Researcher: The target is a cupin domain-containing protein from Alphaproteobacteria, possibly just one domain of it.

Its sequence is: MSKVNLAQKLALFDSHWDPKVIADYNGNDIMVVKFVGEFPFHKHEETDDFFLILEGEVILDQEGGHSITLGVGELCVIPRGIVHRPRAEHEAKVLLIEPHGIANSGDGNENMAAPKDWI

The starting design, an 88-residue minibinder, is: SEEELARKLERVIQHFPEEVQEAVRRLIRKAANGEAITGREFMQAFRLVERERGPYQRQLKRLLIRFFLAVYVRHGGPPDGSALAEEV

Backbone model:
């Protein structure tokens, strides 16, 4: 087992909307990412979204005009199929949890999986 | 870099239907020719990817965002990607 320091990991990159994998947990990637500006309205049909705010503030817009604001220490799980848009006026630091990008074959074909940016 | 992002895009789109591949390659070709990519062109490709299922969809969406922003900023656009909202 090894300790992960979130601030140290976040200091390793400056890119935005570019999640970096920091741990593997029960078939999920735990990642950190920096947000600024607006991601497009989008949805995922197969998996939920998870956002935990580490620094700054993120606004999650839902299609239809509803919005929630997340500050440090707050999280949101967005159910699959819900159209949403994250945005941040100033750079925000966010923890994500997402299932591995496992190929549909289910045979552990690592050559078909998306490359991961471990840090 | 735009070149690194374009290479990543080319690899990932191999897992998608030809219509998606063509839409993304069109954006790559415009960028390589020094042309701007409009928010409308970007969103057309993004919506095609959004219709797809499977493990690569999230990655391709993120790569498209990063690629578009790199080209957009090169042509004087704001670094926060605010132009993306005009298609939503």
């Amino acid at each position: 087992m090894s300790k992960v320091n979130l601030a140290q990991k976040l200091a390793l990159f400056d890119s935005h909307w570019d999640p970096k994998v920091i741990a593997d947990y029960n078939g999920n990637d735990i990642m950190v990412v920096k947000f600024v500006g607006e991601f497009p309205f989008h949805k995922h049909e197969e998996t939920d979204d998870f956002f935990l705010i580490l620094e700054g503030e993120v606004i999650l817009d839902q299609e239809g005009g509803h919005s929630i604001t997340l500050g440090v220490g707050e999280l949101c799980v967005i159910p699959r199929g819900i159209v949403h848009r994250p945005r941040a006026e100033h750079e925000a630091k966010v923890l994500l949890i997402e299932p591995h990008g496992i190929a549909n074959s289910g045979d552990g074909n690592e050559n078909m999986a998306a490359p991961k940016d471990w840090i | 870099s735009e070149e690194e992002l374009a290479r990543k895009l080319e690899r990932v789109i191999q897992h998608f239907p030809e219509e998606v591949q063509e839409a993304v390659r069109r954006l790559i070709r415009k960028a390589a020719n020094g042309e701007a990519i409009t928010g409308r062109e970007f969103m057309q490709a993004f919506r095609l990817v959004e219709r797809e299922r499977g493990p690569y969809q999230r990655q391709l969406k993120r790569l498209l965002i990063r690629f578009f922003l790199a080209v957009y900023v090169r042509h004087g656009g704001p670094p926060d990607g605010s132009a993306l909202a005009e298609e939503v």

What is the site like?

Modeller: It is mostly loops, including the target's Ser15 to Pro19 and Gly37 to Asp48, with a few strand residues such as Asp49 and Glu98. Every structure here is computed, and every verdict on binding is a prediction drawn from a modelled interface rather than a measurement.

Researcher: What happens on changing the binder's Ile65 to Phe, in helix 4?

Modeller: The starting design has no reliable placement on the target, so Ile65 has no contacts to describe. The calculation strongly favors this variant, which becomes the template, the design on which further substitutions are made. Phe65 lies against the target's Trp17, Glu38, Phe39 and Pro40. A broad ring probably suits this largely aromatic and nonpolar patch.

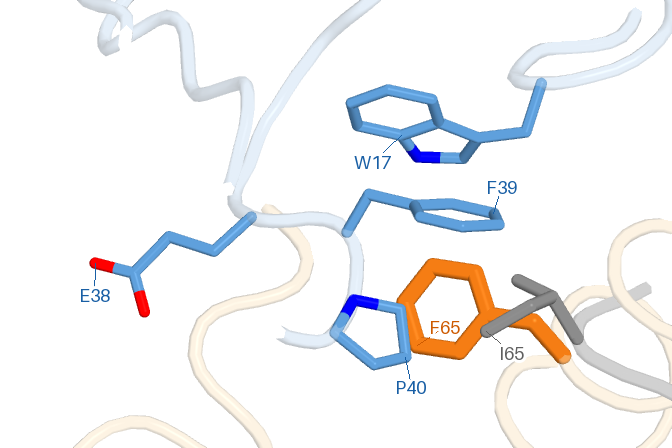
Ile65 to Phe, with the old side chain gray, the new one orange, and target Trp17, Glu38, Phe39 and Pro40 blue. Throughout, dashed lines are the polar contacts of just the one model drawn; the description keeps to bonds found in a majority of the models.

Researcher: And its neighbor, Arg66 to Gln?

Modeller: Arg66 touches the target's Trp17 and forms a salt bridge with Asp18. The substitution is disfavored, so arginine stays. Glutamine still touches both and hydrogen-bonds to the Trp17 backbone, while binder Pro55 and Arg58 gain contacts. These apparently do not make up for the lost charge pair.

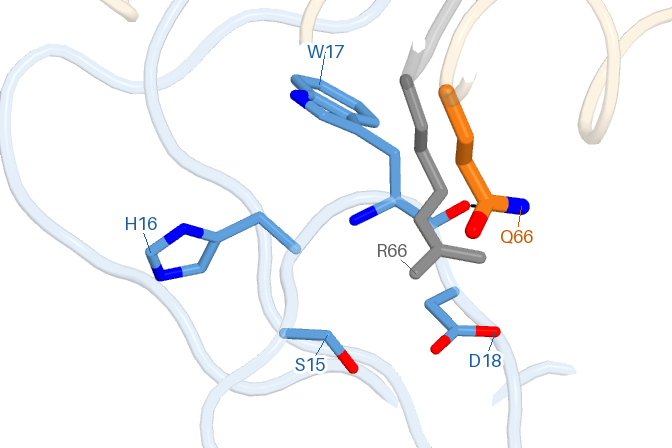
Arg66 to Gln, beside target Trp17 and Asp18.

Researcher: What about Glu50 to Lys, in helix 3?

Modeller: Glu50 rests against the target's His42 and hydrogen-bonds to the backbone of its Lys43. Lysine is heavily disfavored and is dropped. The binder can no longer be placed with confidence, perhaps because lysine reverses the charge and cannot accept a hydrogen bond from a backbone amide.

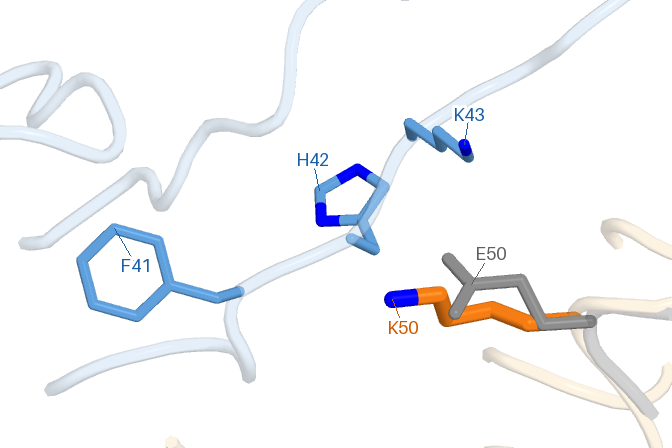
Glu50 to Lys, overlaid on the template's pose near target Phe41, His42 and Lys43.

Researcher: In the same helix, how does Phe46 to Asn fare?

Modeller: Phe46 covers the target's Phe39, Pro40 and His42. The calculation strongly disfavors the change, so the ring remains. No dependable pose emerges; a small polar amide likely cannot replace that broad nonpolar contact.

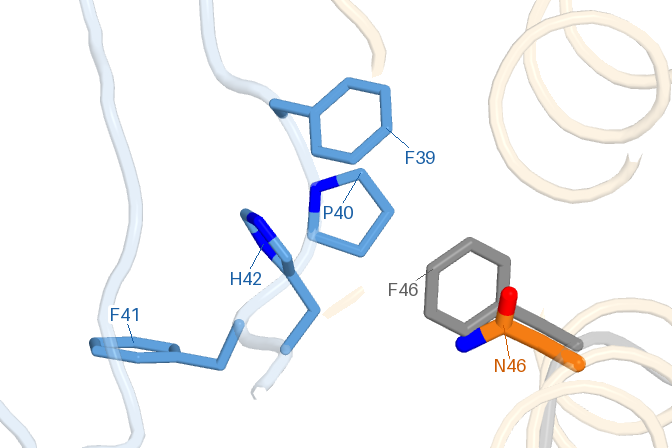
Phe46 to Asn, with target Phe39, Pro40, Phe41 and His42.

Researcher: What does Ala85 to Lys do?

Modeller: Ala85, in a binder loop, only grazes the target's Glu38. The variant is neither favored nor disfavored, and the template stands. Lysine finds no lasting contact, so a nearby opposite charge does not guarantee a salt bridge.

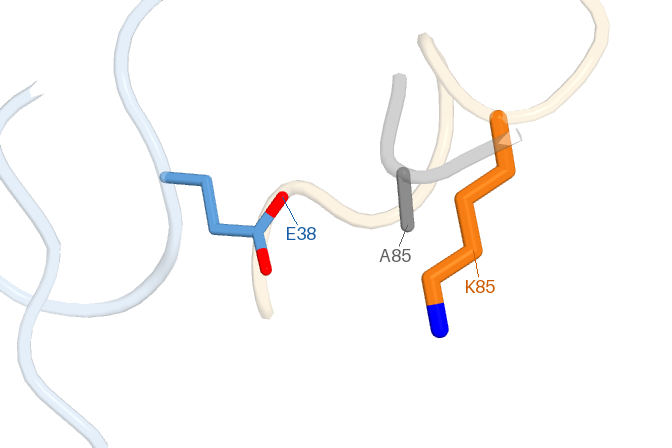
Ala85 to Lys, near target Glu38.

Researcher: And the nearby loop substitution Gly81 to Arg?

Modeller: Gly81 also just brushes the target's Glu38. Arginine is sharply disfavored and is not kept. It makes no stable contact, and the binder shifts: its Arg58 and Lys61 lose hydrogen bonds to target His44, and its Phe65 leaves target Glu38. The loop may need glycine's small size or backbone freedom.

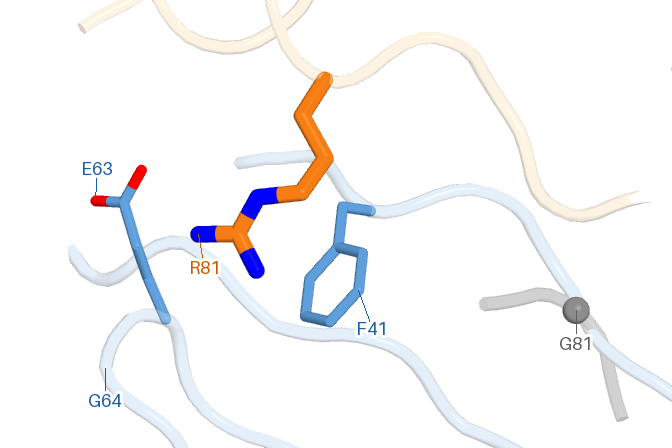
Gly81 to Arg, with the old binder overlaid on the new pose and target Phe41, Glu63 and Gly64 drawn.

Researcher: Back in helix 4, what about Leu69 to Met?

Modeller: Leu69 has only a glancing contact with the target's Trp17. Methionine is strongly disfavored, so leucine stays. The variant lacks a trustworthy pose, which so slight a contact does not explain.

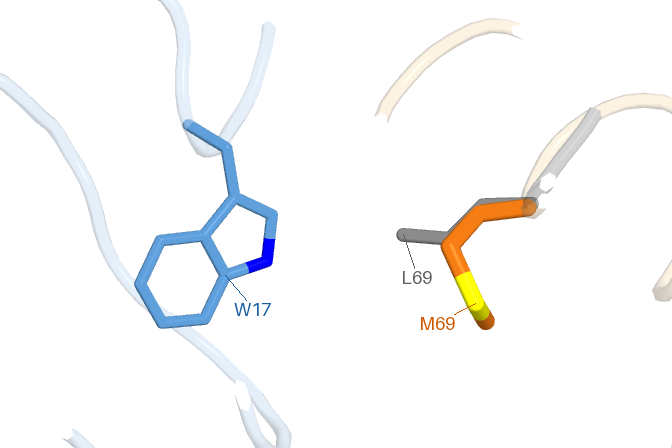
Leu69 to Met, overlaid on the template's pose beside target Trp17.

Researcher: How about Arg62 to Leu, also in helix 4?

Modeller: Arg62 lies against the target's Pro19 and Phe39 and forms a salt bridge with its Glu98. The calculation is essentially indifferent, leaving the template as it is. Leucine keeps the Pro19 and Phe39 contacts and adds target Trp17, but gives up the salt bridge. Elsewhere, binder Pro55 gains a contact while Arg58 and Phe65 lose some packing. The gains and losses may cancel.

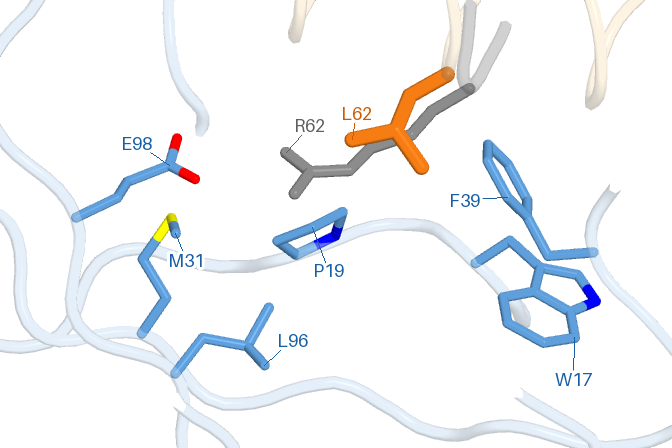
Arg62 to Leu, among target Trp17, Pro19, Phe39 and Glu98.

Researcher: And Arg62 to Tyr?

Modeller: This replaces the same arginine, with its packing and salt bridge. Tyrosine is favored and enters the template alongside Phe65. It meets the target's Trp17, Pro19 and Phe39, although binder Arg58 and Lys61 lose their hydrogen bonds to target His44. Leucine reaches the same partners, so the advantage probably lies in how a larger, flat ring fits among them.

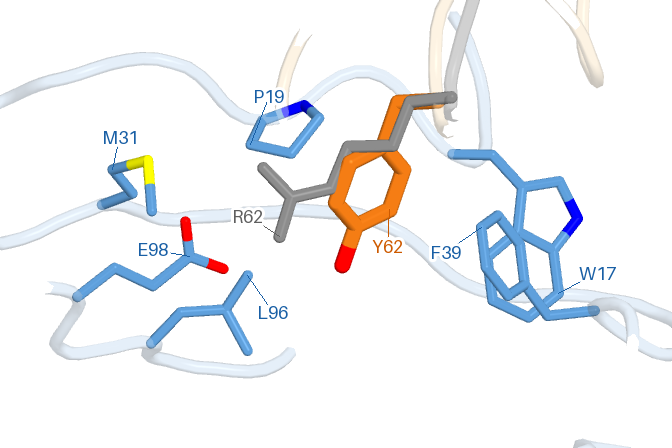
Arg62 to Tyr, among target Trp17, Pro19, Phe39 and Glu98.

Researcher: What comes of Pro55 to Ala, in the loop before helix 4?

Modeller: In this template, Pro55 touches the target's Gly101. The two designs come out about level, and proline is retained. Alanine keeps that contact, suggesting that the proline ring is dispensable. Binder Tyr56 and Gln59 also reach target Pro115, without evident benefit.

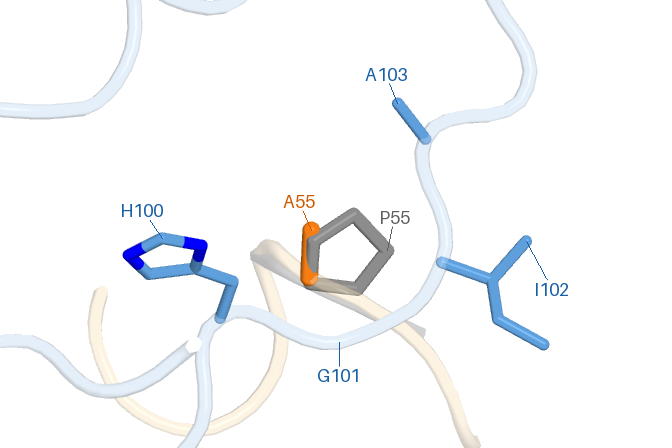
Pro55 to Ala, beside target His100, Gly101, Ile102 and Ala103.

Researcher: What about Phe42 to Val, in helix 3?

Modeller: Phe42 sits against the target's Pro40. The calculation heavily disfavors valine, and it is set aside. It has no consistent target contact, presumably being too short, and a new hydrogen bond from binder Gln57 to target His44 does not compensate.

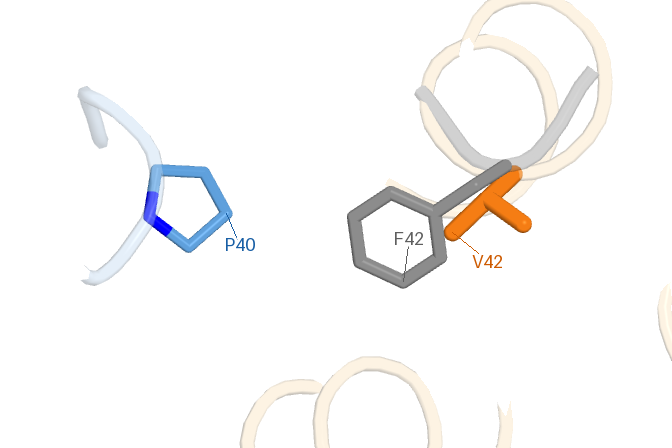
Phe42 to Val, near target Pro40.

Researcher: How does Phe65 to His compare?

Modeller: Phe65 now contacts the target's Trp17, Phe39 and Pro40. Histidine is disfavored by a wide margin, so phenylalanine stays. The new ring keeps those partners and even hydrogen-bonds to the backbone of target Glu38. Burying a smaller, more polar ring in this patch likely costs more than that bond returns.

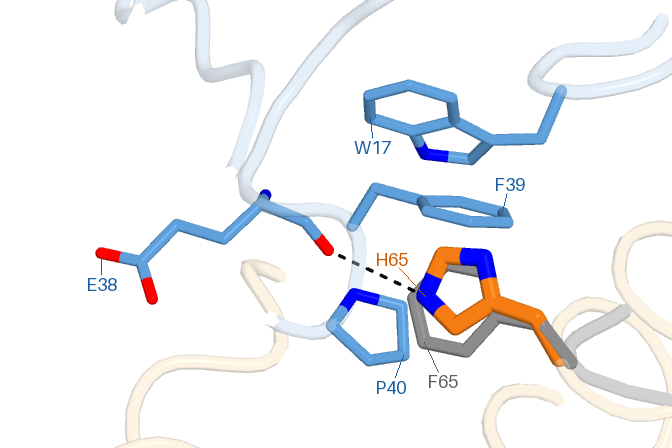
Phe65 to His, with target Trp17, Glu38, Phe39 and Pro40.

Researcher: And Phe42 to Glu?

Modeller: The original ring again rests on the target's Pro40. This variant is strongly disfavored and is discarded. Glutamate hardly reaches the proline, and a charge is probably a poor match for it. Binder Arg58 also trades target His44, Thr47 and Asp48 for Asp29 and Met31, while binder Lys61 picks up target Phe39, so the cost may not be purely local.

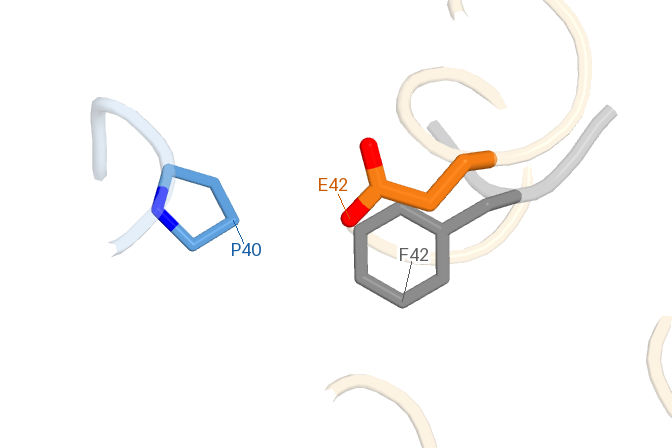
Phe42 to Glu, near target Pro40.

Researcher: What happens with Arg47 to Met, further along helix 3?

Modeller: Arg47 hydrogen-bonds to the backbone of the target's Phe41. The calculation disfavors methionine, and the template is unchanged. The new side chain holds no persistent contact, likely because it cannot donate that hydrogen bond.

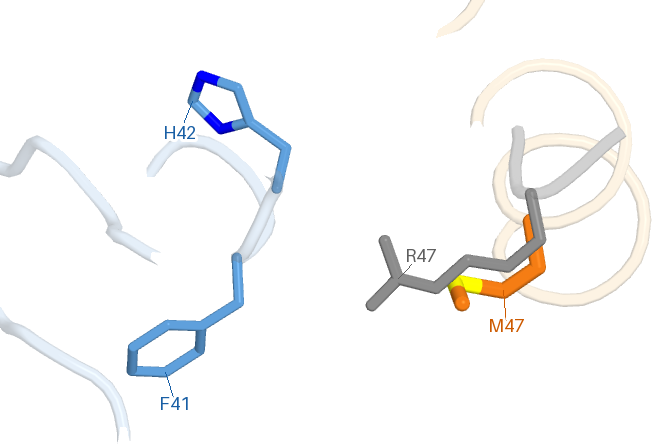
Arg47 to Met, beside target Phe41 and His42.

Researcher: What about Phe65 to Met?

Modeller: The ring being replaced lies on the target's Trp17, Phe39 and Pro40. Methionine is strongly disfavored and is not adopted. It touches the same residues, which suggests that nonpolar character alone is not enough and that a rigid, flat face matters.

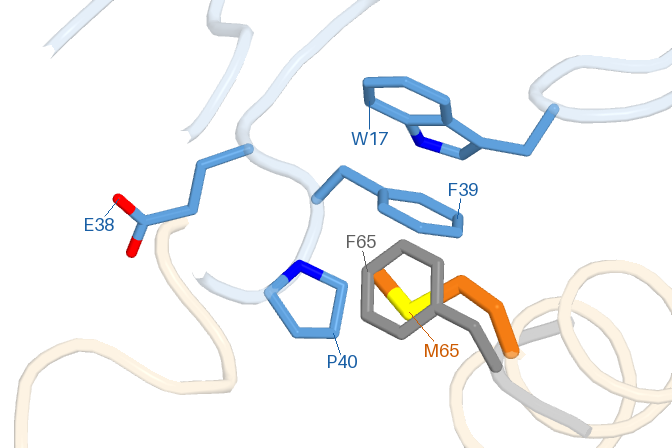
Phe65 to Met, with target Trp17, Glu38, Phe39 and Pro40.

Researcher: And Lys61 to Met, a turn earlier in helix 4?

Modeller: Lys61 hydrogen-bonds to the backbone of the target's Lys43. The calculation favors this variant, making it the template. Methionine settles against target His42 and His44. Nearby, binder Glu50 gains packing with target Lys43, the binder's Gly54 backbone hydrogen-bonds to target Glu46, and binder Gln57 bonds to target His44. Binder Arg53 loses its salt bridge to target Glu46. An uncharged, flexible chain plausibly fits the histidine rings better and helps its neighbors settle.

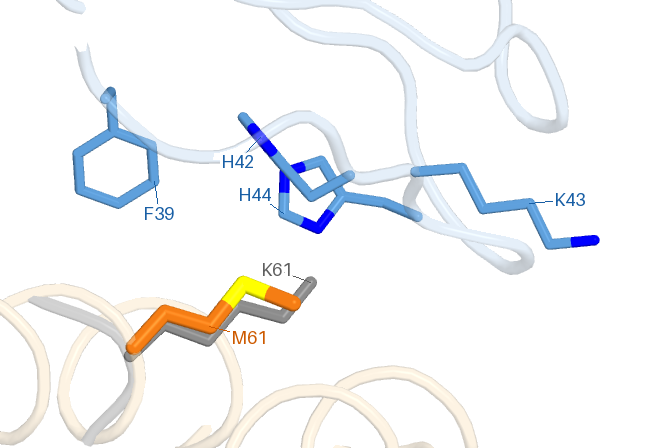
Lys61 to Met, among target Phe39, His42, Lys43 and His44.

Researcher: On that template, how does Tyr62 to Ile fare?

Modeller: Tyr62 contacts the target's Trp17, Pro19 and Phe39. Isoleucine is disfavored, so tyrosine remains. The partners are unchanged, but, as with leucine, an aliphatic side chain seems to cover them less well than the ring does.

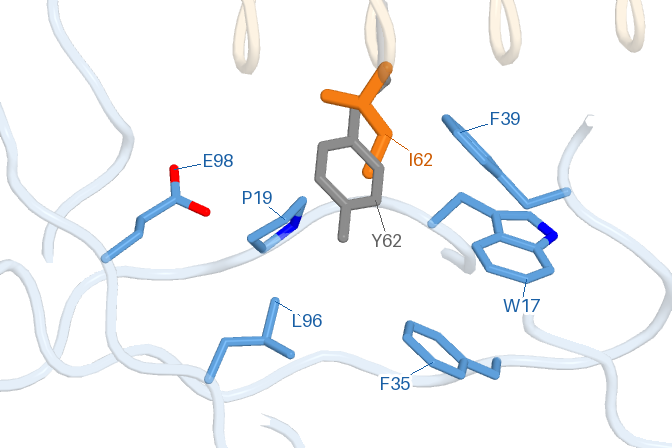
Tyr62 to Ile, among target Trp17, Pro19, Phe35 and Phe39.

Researcher: And Phe65 to Ile, which restores the starting residue?

Modeller: Phe65 still lies against the target's Trp17, Phe39 and Pro40. The reversal is disfavored and is not carried forward. Isoleucine reaches the same residues, probably with a poorer fit, and the backbone hydrogen bond between binder Asp80 and target Glu38 disappears. Unlike the starting design, this variant has a defined pose, so the binder's Met61 and Tyr62 together may help hold it in place.

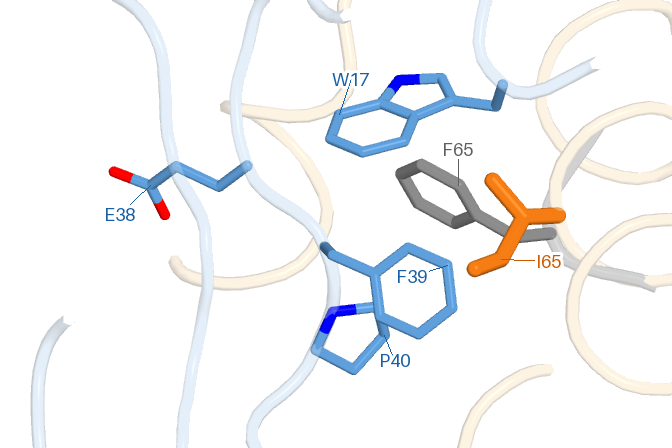
Phe65 to Ile, with target Trp17, Glu38, Phe39 and Pro40.

Researcher: Which design is best overall?

Modeller: The one combining Ile65 to Phe, Arg62 to Tyr and Lys61 to Met. It is strongly favored over the start, and its interface is predicted with confidence.

Its sequence is: SEEELARKLERVIQHFPEEVQEAVRRLIRKAANGEAITGREFMQAFRLVERERGPYQRQLMYLLFRFFLAVYVRHGGPPDGSALAEEV

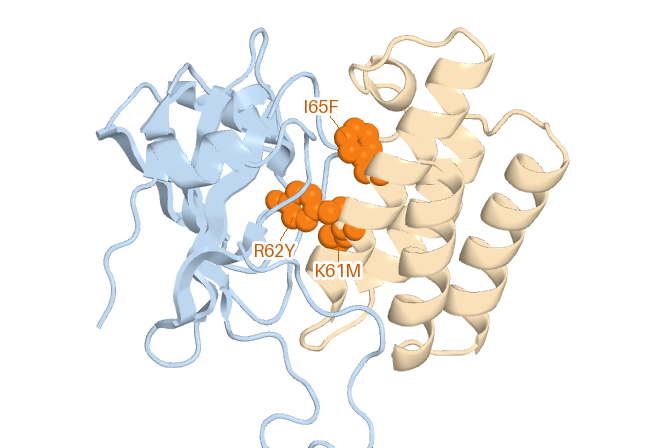
The final complex, with the target pale blue, the binder pale orange, and side chains that differ from the start as orange spheres.

Researcher: What does this target want from a binder?

Modeller: The predictions favor aromatic rings over the target's Trp17, Pro19, Phe39 and Pro40, supplied by the binder's Phe42 and Phe46 in helix 3 and Tyr62 and Phe65 in helix 4. Beside them, they favor methionine at binder position 61, against target His42 and His44.

Around that core, they favor keeping specific polar contacts: binder Arg66 paired with target Asp18, and binder Arg47 and Glu50 bonded to the target backbone at Phe41 and Lys43, respectively. Binder Arg58 also bonds to target Thr47, Asp48 and Asp49 in the model, though no variant tests it directly.

The changes to avoid, by these predictions, are making the rings smaller, aliphatic or more polar, removing those tested polar contacts, and putting arginine at binder Gly81 or methionine at Leu69, however marginal those positions look. Alanine at binder position 55 and lysine at 85 are tolerated but add no predicted affinity. In the central patch, the predictions favor a well-fitting aromatic face even over an extra hydrogen bond.